# Antibody substitutions against an Ancylostoma ankyrin repeat protein

The surface covered by this antibody Fv lay mostly on loops of its target, an ankyrin repeat protein from Ancylostoma (possibly a single domain of it). The loops were rich in acidic side chains and flanked a short helical stretch with basic and hydrophobic ones. Every structure and binding outcome described here was computed rather than measured.

Target sequence: MVDQQDNNQETPMHLVCHNGYMEAVSLLHEFGARLDILDEEERVSLHRAASEGQTAVVRQLVKWDKRLMVHKDEHGNTPLHLAAEYGKGLCYE

Starting antibody: VH: EVQLVQSGAEVKKPGASVKVSCKASGFDITEYLIHWVRQRPGQGLEWIGWIVPKKGKTMFDPKFQGKARITVDASISTAYLELSRLRSDDTAVYYCSRLLKSYWGQGTLVTVSS VL: AVVMTQTPLSLPVTLGQPASISCKSSQSYSNDLDYNLLNWFQQRPGQSPKRLIYLTSSRISGVPDRFSGSGSGTDFTLKISRVEAEDLGVYYCWQDFNGVYTFGQGTKLEIK

Backbone model:
Amino acid sequence: MVDQQDNNQETPMHLVCHNGYMEAVSLLHEFGARLDILDEEERVSLHRAASEGQTAVVRQLVKWDKRLMVHKDEHGNTPLHLAAEYGKGLCYE
Amino acid sequence: EVQLVQSGAEVKKPGASVKVSCKASGFDITEYLIHWVRQRPGQGLEWIGWIVPKKGKTMFDPKFQGKARITVDASISTAYLELSRLRSDDTAVYYCSRLLKSYWGQGTLVTVSS
Amino acid sequence: AVVMTQTPLSLPVTLGQPASISCKSSQSYSNDLDYNLLNWFQQRPGQSPKRLIYLTSSRISGVPDRFSGSGSGTDFTLKISRVEAEDLGVYYCWQDFNGVYTFGQGTKLEIK
Repeated sequence: MVDQQDNNQETPMHLVCHNGYMEAVSLLHEFGARLDILDEEERVSLHRAASEGQTAVVRQLVKWDKRLMVHKDEHGNTPLHLAAEYGKGLCYE
Repeated sequence: EVQLVQSGAEVKKPGASVKVSCKASGFDITEYLIHWVRQRPGQGLEWIGWIVPKKGKTMFDPKFQGKARITVDASISTAYLELSRLRSDDTAVYYCSRLLKSYWGQGTLVTVSS
Repeated sequence: AVVMTQTPLSLPVTLGQPASISCKSSQSYSNDLDYNLLNWFQQRPGQSPKRLIYLTSSRISGVPDRFSGSGSGTDFTLKISRVEAEDLGVYYCWQDFNGVYTFGQGTKLEIK
């Protein structure tokens, strides 16, 4: 239910992380939403937040589960790789 | 439906080369890492390498560097593994795979004997 | 080169009983960050391998919760709380070290 996947294997957490809805992210996490569910491209919710430059969500997800920073999607990209591609503003730290 | 269909069994003599094909359907072969894995008789899985088809970048287990070559022909959605200087201990079933999603070819037996 | 060592290589079991498989790597993945990217494959007889566990302890969707992964650093464990007939087959640990994938030798889970 909280982790129900759609036709693209995305959970509600993937969607709210993609859109940067921090209150929804926190609420879903309080209801036990997993942060490590893999969508169709092998992406966790952190990949979705990182690819859209959702900096506050990225920081919160890493605080909750630091393993996610090194997970590679099916293209070989970590969330950090996607953050760098999004963004000039998130920098090449 | 994702499928990986490999070429048929090969019999080779020591010192020869072999080229195994892996035709992809149901996905764009250029968008994903394609892995090659082998299984020798009575043994477990051994990873050989992968290719990033769009960039042509490859990575190999050190024991296969200089022995294995991986290429992709995107026009026919086909990946290839080429092994050179074959030895009898290269006798194995060779698999192509989208490893992370657990999509595997049916395997290709390569037998190396004199 | 990194070596992944599984023990045991053959694990006779009685259905309904627990099983535990050890996987040890010759190197740890990282220095100061305690994260490990260990995966487990299951290969049932006559079937292609499929991933059960990723990120050391995360289950692939649809994998029964009787499977659990744990570990850190160089030492990892796959546990099956109650073995069922469908669990018989070979289990491999594996890890990606900077793009180089390394498999353990495999552990065959079979009836006593």

Numbering runs sequentially along each chain, without an antibody scheme. Each variant was made from and compared with the reference, the best design up to that point, beginning with the starting antibody.

## The target helix and the neighboring acidic loops

With heavy-chain Y32H and light-chain L55W made together, recognition of the target was predicted to deteriorate sharply. The histidine stayed against target E74 and added a hydrogen bond to it. The leucine, in CDR-L2, had rested on target R67 and H71; tryptophan also reached D36 and L68 and hydrogen-bonded to H71. However, light-chain positions 55, 57 and 58 all lost their hydrogen bonds to target R67. The large ring may have disturbed that network, though neither substitution was tested alone.

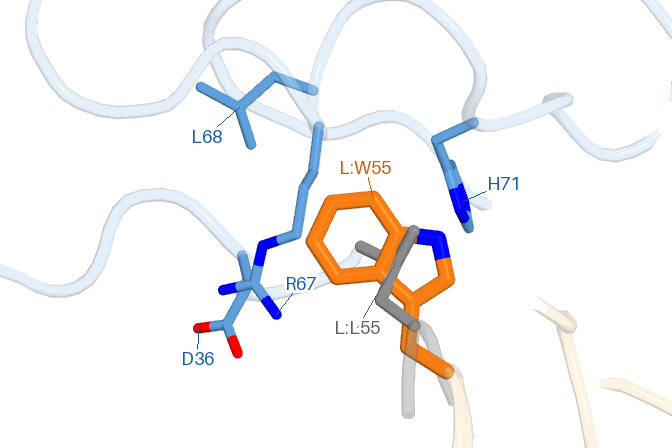
Light-chain L55W beside target D36, R67, L68 and H71, with the old side chain gray, the new one orange and target residues blue. In every panel, a dashed line is a polar contact in that particular model; only those that persist from model to model count as bonds in the text.

The light-chain Y35E/L55F variant looked like a worse binder than the reference in the predictions. The tyrosine had lain against target R67 and V70, whereas glutamate found no stable partner. Phenylalanine reached target D36, V44 and L68 but left R67, which also lost its hydrogen bond from light-chain S57. Both aromatic replacements of light-chain L55 thus coincided with a looser hold on that arginine.

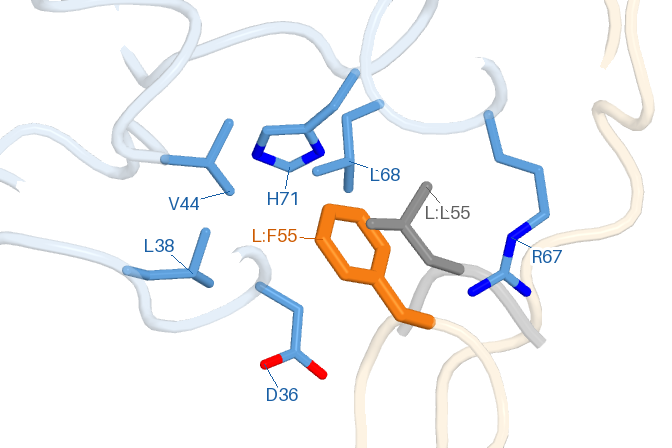
Light-chain L55F with target D36, L38, V44, R67, L68 and H71.

Once heavy-chain R98Y was in the sequence, predicted affinity was far lower. This CDR-H3 arginine had formed a salt bridge with target E74, and the variant could not be placed reliably on the target. A neutral ring probably could not replace the charge pairing.

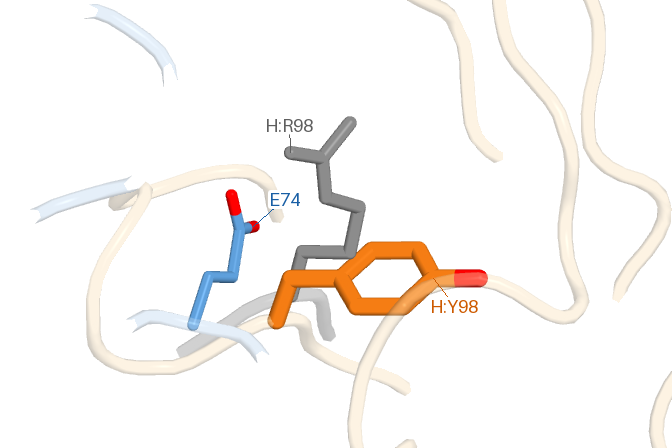
Heavy-chain R98Y near target E74, overlaid on the reference pose.

Modelled binding after light-chain Y54W/S58Y remained comparable. Tryptophan kept the old contacts with target D36 and L38 and added V44, L68 and H71, but lacked the hydrogen bond to the D36 backbone. The new tyrosine traded serine's hydrogen bonds to target D36 and R67 for one to D65 and contact with L68. Gains and losses may have cancelled, and the pair was not kept.

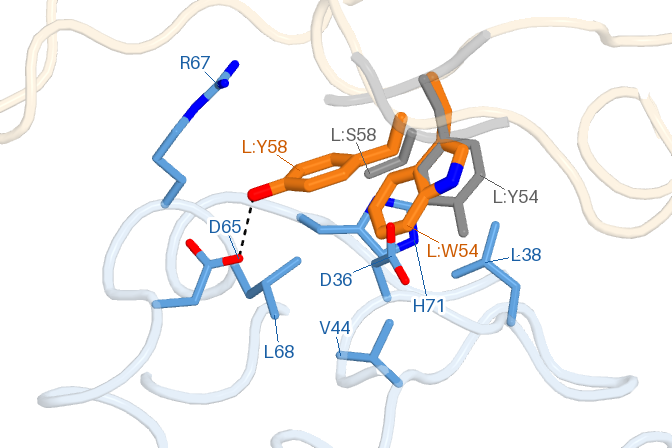
Light-chain Y54W/S58Y with target D36, L38, V44, D65, R67, L68 and H71.

## The loops around target E42 and K72 to G76

Heavy-chain L33Y left predicted binding essentially unchanged. Leucine had only grazed target E74, while the longer tyrosine lay against H75 and G76. The extra contact brought no clear benefit, and the reference stayed the same.

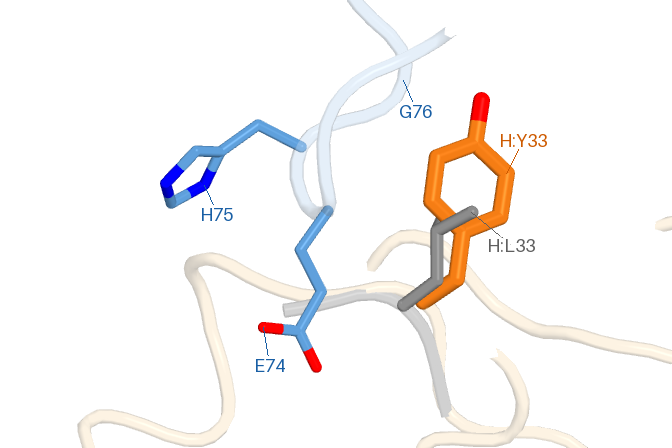
Heavy-chain L33Y with target E74, H75 and G76.

When heavy-chain K101L and light-chain L37F were made, computed recognition deteriorated greatly. The lysine had formed a salt bridge with target E42 and a hydrogen bond to the D39 backbone, and the light-chain leucine had touched target V70. No dependable complex emerged. Removing a positive charge from beside an acidic loop was a plausible cause, but its effect could not be separated from that of the phenylalanine.

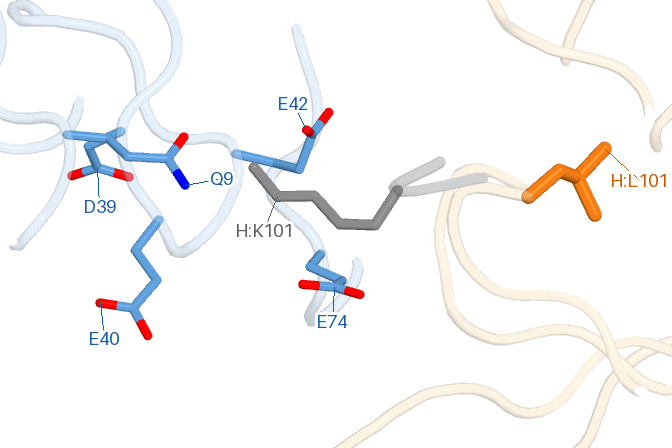
Heavy-chain K101L overlaid on the reference pose, with target Q9, D39, E40, E42 and E74.

The heavy-chain E31Q variant was predicted to be neither a better nor a worse binder and was set aside. Glutamate had hydrogen-bonded to target H75 through its own backbone, whereas glutamine only brushed that residue. The negative charge therefore seemed dispensable.

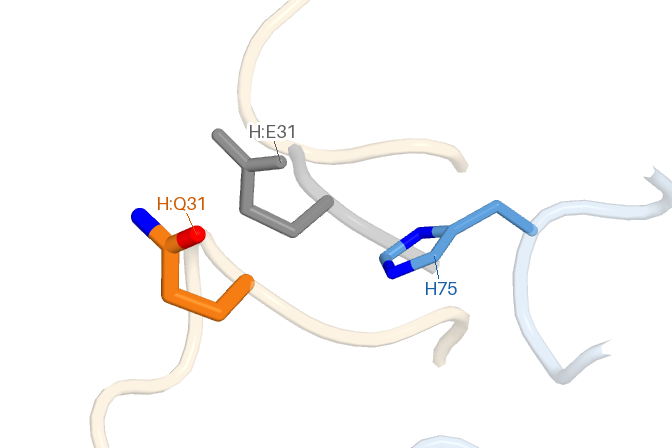
Heavy-chain E31Q beside target H75.

With heavy-chain E31I and light-chain D96L in the sequence, expected affinity was much lower. The original residues had supplied the backbone hydrogen bond to target H75 and a salt bridge to target K72, respectively. The variant's placement was too uncertain to read new contacts, but the tolerance of heavy-chain E31Q made the lost aspartate the likelier cause.

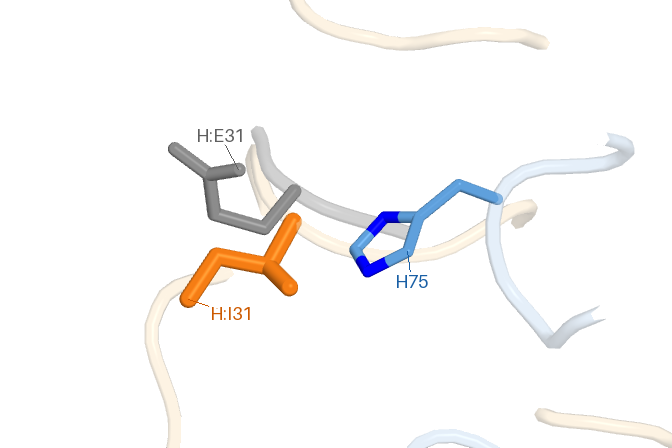
Heavy-chain E31I near target H75, overlaid on the reference pose.

Predicted binding after light-chain D96Q alone deteriorated severely. Again there was no trustworthy binding arrangement. Glutamine is polar but uncharged, which suggested that target K72 needed a negative partner at this CDR-L3 position.

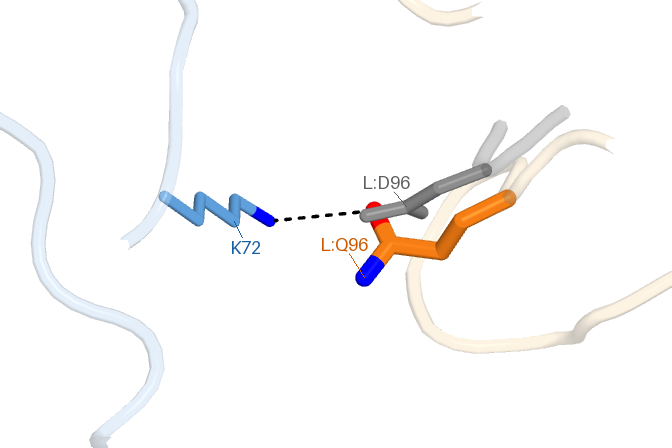
Light-chain D96Q with target K72.

## CDR-L2 beside target D65

Light-chain S58Y strengthened predicted binding, and this variant became the reference. Serine had hydrogen-bonded to target D36 and R67. Tyrosine instead lay across D36, R67 and L68 and reached D65 with a hydrogen bond, while heavy-chain Y103 gained one to target E40. A ring with a polar tip apparently suited this mixed surface. The result also implied that light-chain Y54W had offset the benefit in the earlier pair.

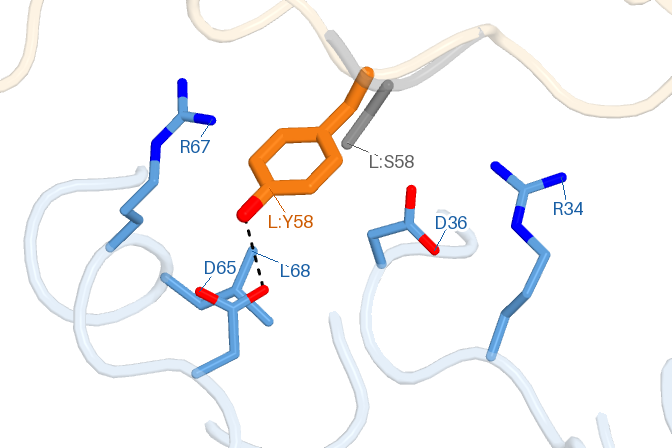
Light-chain S58Y with target R34, D36, D65, R67 and L68.

## The heavy-chain loops facing target E74 and H75

With heavy-chain Y32K made, recognition was expected to continue about as before. Tyrosine's packing against target E74 gave way to a salt bridge, but heavy-chain R98 and Y103 lost hydrogen bonds to target E40. The exchange appeared roughly even, and the lysine was not carried forward.

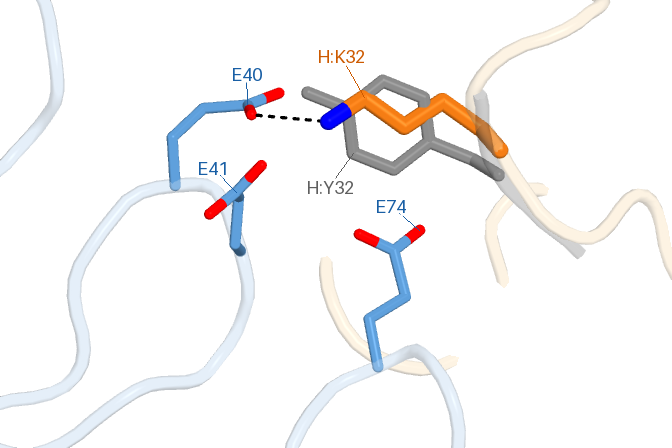
Heavy-chain Y32K with target E40, E41 and E74.

The heavy-chain E31K/L100Q variant was modelled as a far worse binder than the reference. Where glutamate had only skimmed target H75, lysine made a backbone hydrogen bond to it and a salt bridge to E41. Glutamine kept leucine's contact with target E42 and bonded to the K72 backbone, but no longer touched E74. The contacts did not explain so large a drop, although burying a polar amide may have been costly.

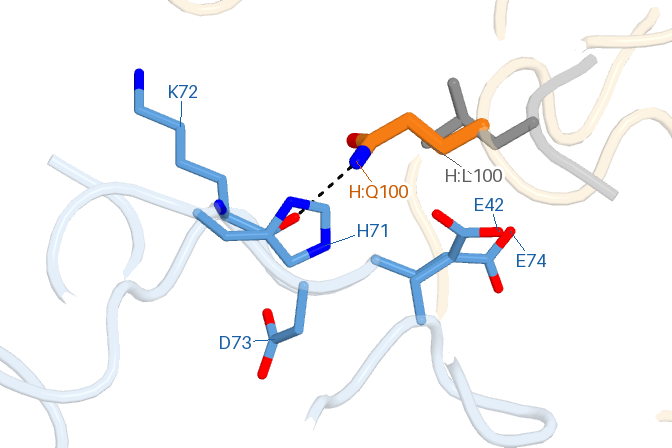
Heavy-chain L100Q with target E42, H71, K72, D73 and E74.

Once heavy-chain V52L/T58I was in place, computed affinity was about the same. Neither CDR-H2 position had made a lasting contact, and afterward only the leucine came within marginal reach of target H75. Both probably lay too far out to matter much, and the reference stood.

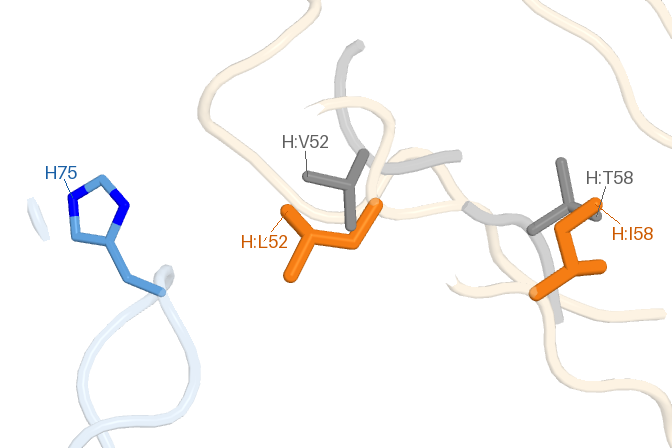
Heavy-chain V52L/T58I with target H75.

Predicted binding after heavy-chain L33Y/L99G improved, making this variant the reference. Tyrosine again replaced a glancing contact at target E74 with packing on H75 and G76, while heavy-chain position 99 had no stable target contact before or after. Heavy-chain Y32 gained a hydrogen bond to target E41, though heavy-chain R98 and L100 lost contacts with target E40 and E42, respectively. Since the tyrosine alone had been neutral in the starting antibody, glycine may have given it room or let CDR-H3 adjust, but glycine was never tested separately.

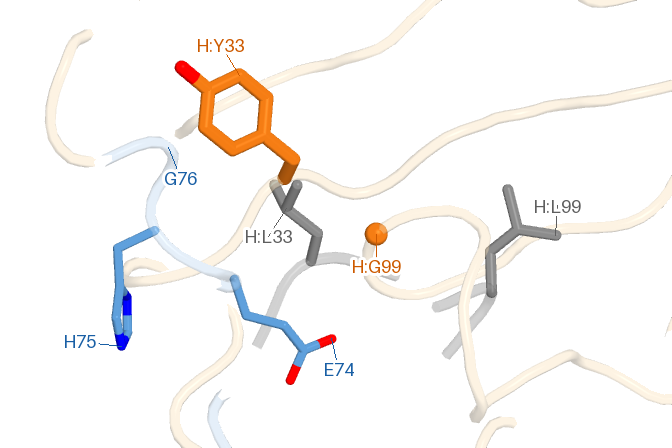
Heavy-chain L33Y/L99G with target E74, H75 and G76.

## The surface around target D36 and R67

When heavy-chain G99P and light-chain S57D were made, recognition was predicted to deteriorate. Aspartate turned serine's hydrogen bond with target R67 into a salt bridge, and proline, like glycine, made no persistent target contact. Proline may have constrained CDR-H3, or the new charge may have been costly to strip of water; the pair left this unresolved.

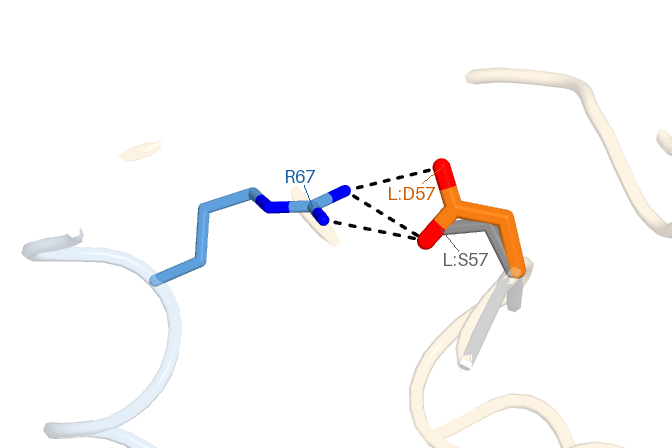
Light-chain S57D beside target R67.

The light-chain Y58N variant looked like a much worse binder in the predictions. Asparagine hydrogen-bonded to target R34 and D36 but gave up the ring's packing and its bond to D65. The antibody shifted, with light-chain L37 leaving target V70 and light-chain Y54 losing its packing on target D36 and H71. New polar contacts apparently could not make up for the tyrosine.

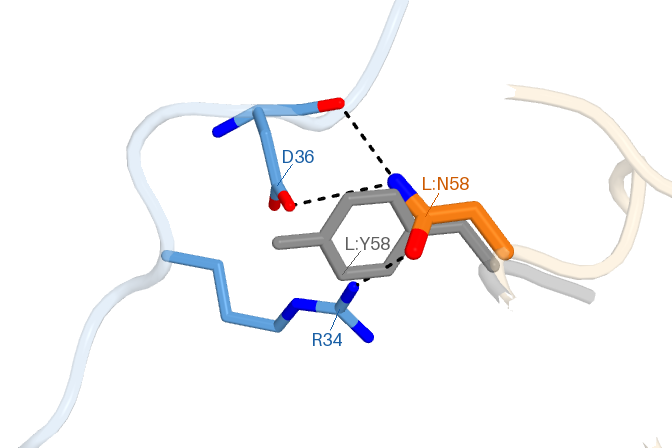
Light-chain Y58N with target R34 and D36, the reference overlaid on the variant's pose.

## The interface as a whole

The best design carried heavy-chain L33Y/L99G and light-chain S58Y. It was predicted to bind far better than the starting antibody, with a confidently modelled interface.

Final antibody: VH: EVQLVQSGAEVKKPGASVKVSCKASGFDITEYYIHWVRQRPGQGLEWIGWIVPKKGKTMFDPKFQGKARITVDASISTAYLELSRLRSDDTAVYYCSRGLKSYWGQGTLVTVSS VL: AVVMTQTPLSLPVTLGQPASISCKSSQSYSNDLDYNLLNWFQQRPGQSPKRLIYLTSYRISGVPDRFSGSGSGTDFTLKISRVEAEDLGVYYCWQDFNGVYTFGQGTKLEIK

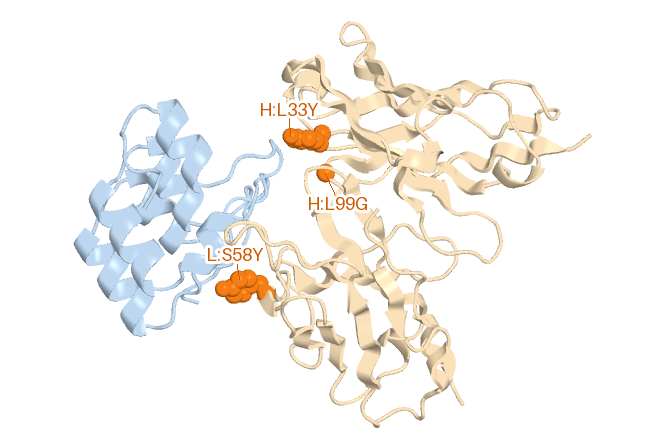
The whole final complex, with the target pale blue, the antibody pale orange and side chains that differ from the start as orange spheres.

The predictions favored keeping complementary charges: heavy-chain R98 against target E74, light-chain D96 against target K72 and, on less direct evidence, heavy-chain K101 against target E42. They also favored tyrosine at light-chain 54 and 58, combining packing with hydrogen bonds around target D36 and the helix. Tyrosine at heavy-chain 33, over target H75 and G76, was favored together with glycine at heavy-chain 99.

The clearest changes to avoid were neutralizing heavy-chain R98 or light-chain D96 and shrinking light-chain Y58 to asparagine. Paired substitutions also cast doubt on aromatics at light-chain 55, glutamine at heavy-chain 100 and proline at heavy-chain 99. No variant that introduced a charged residue to form a new salt bridge improved predicted binding, so the favored binder kept these original charge pairs and added tyrosine packing beside them.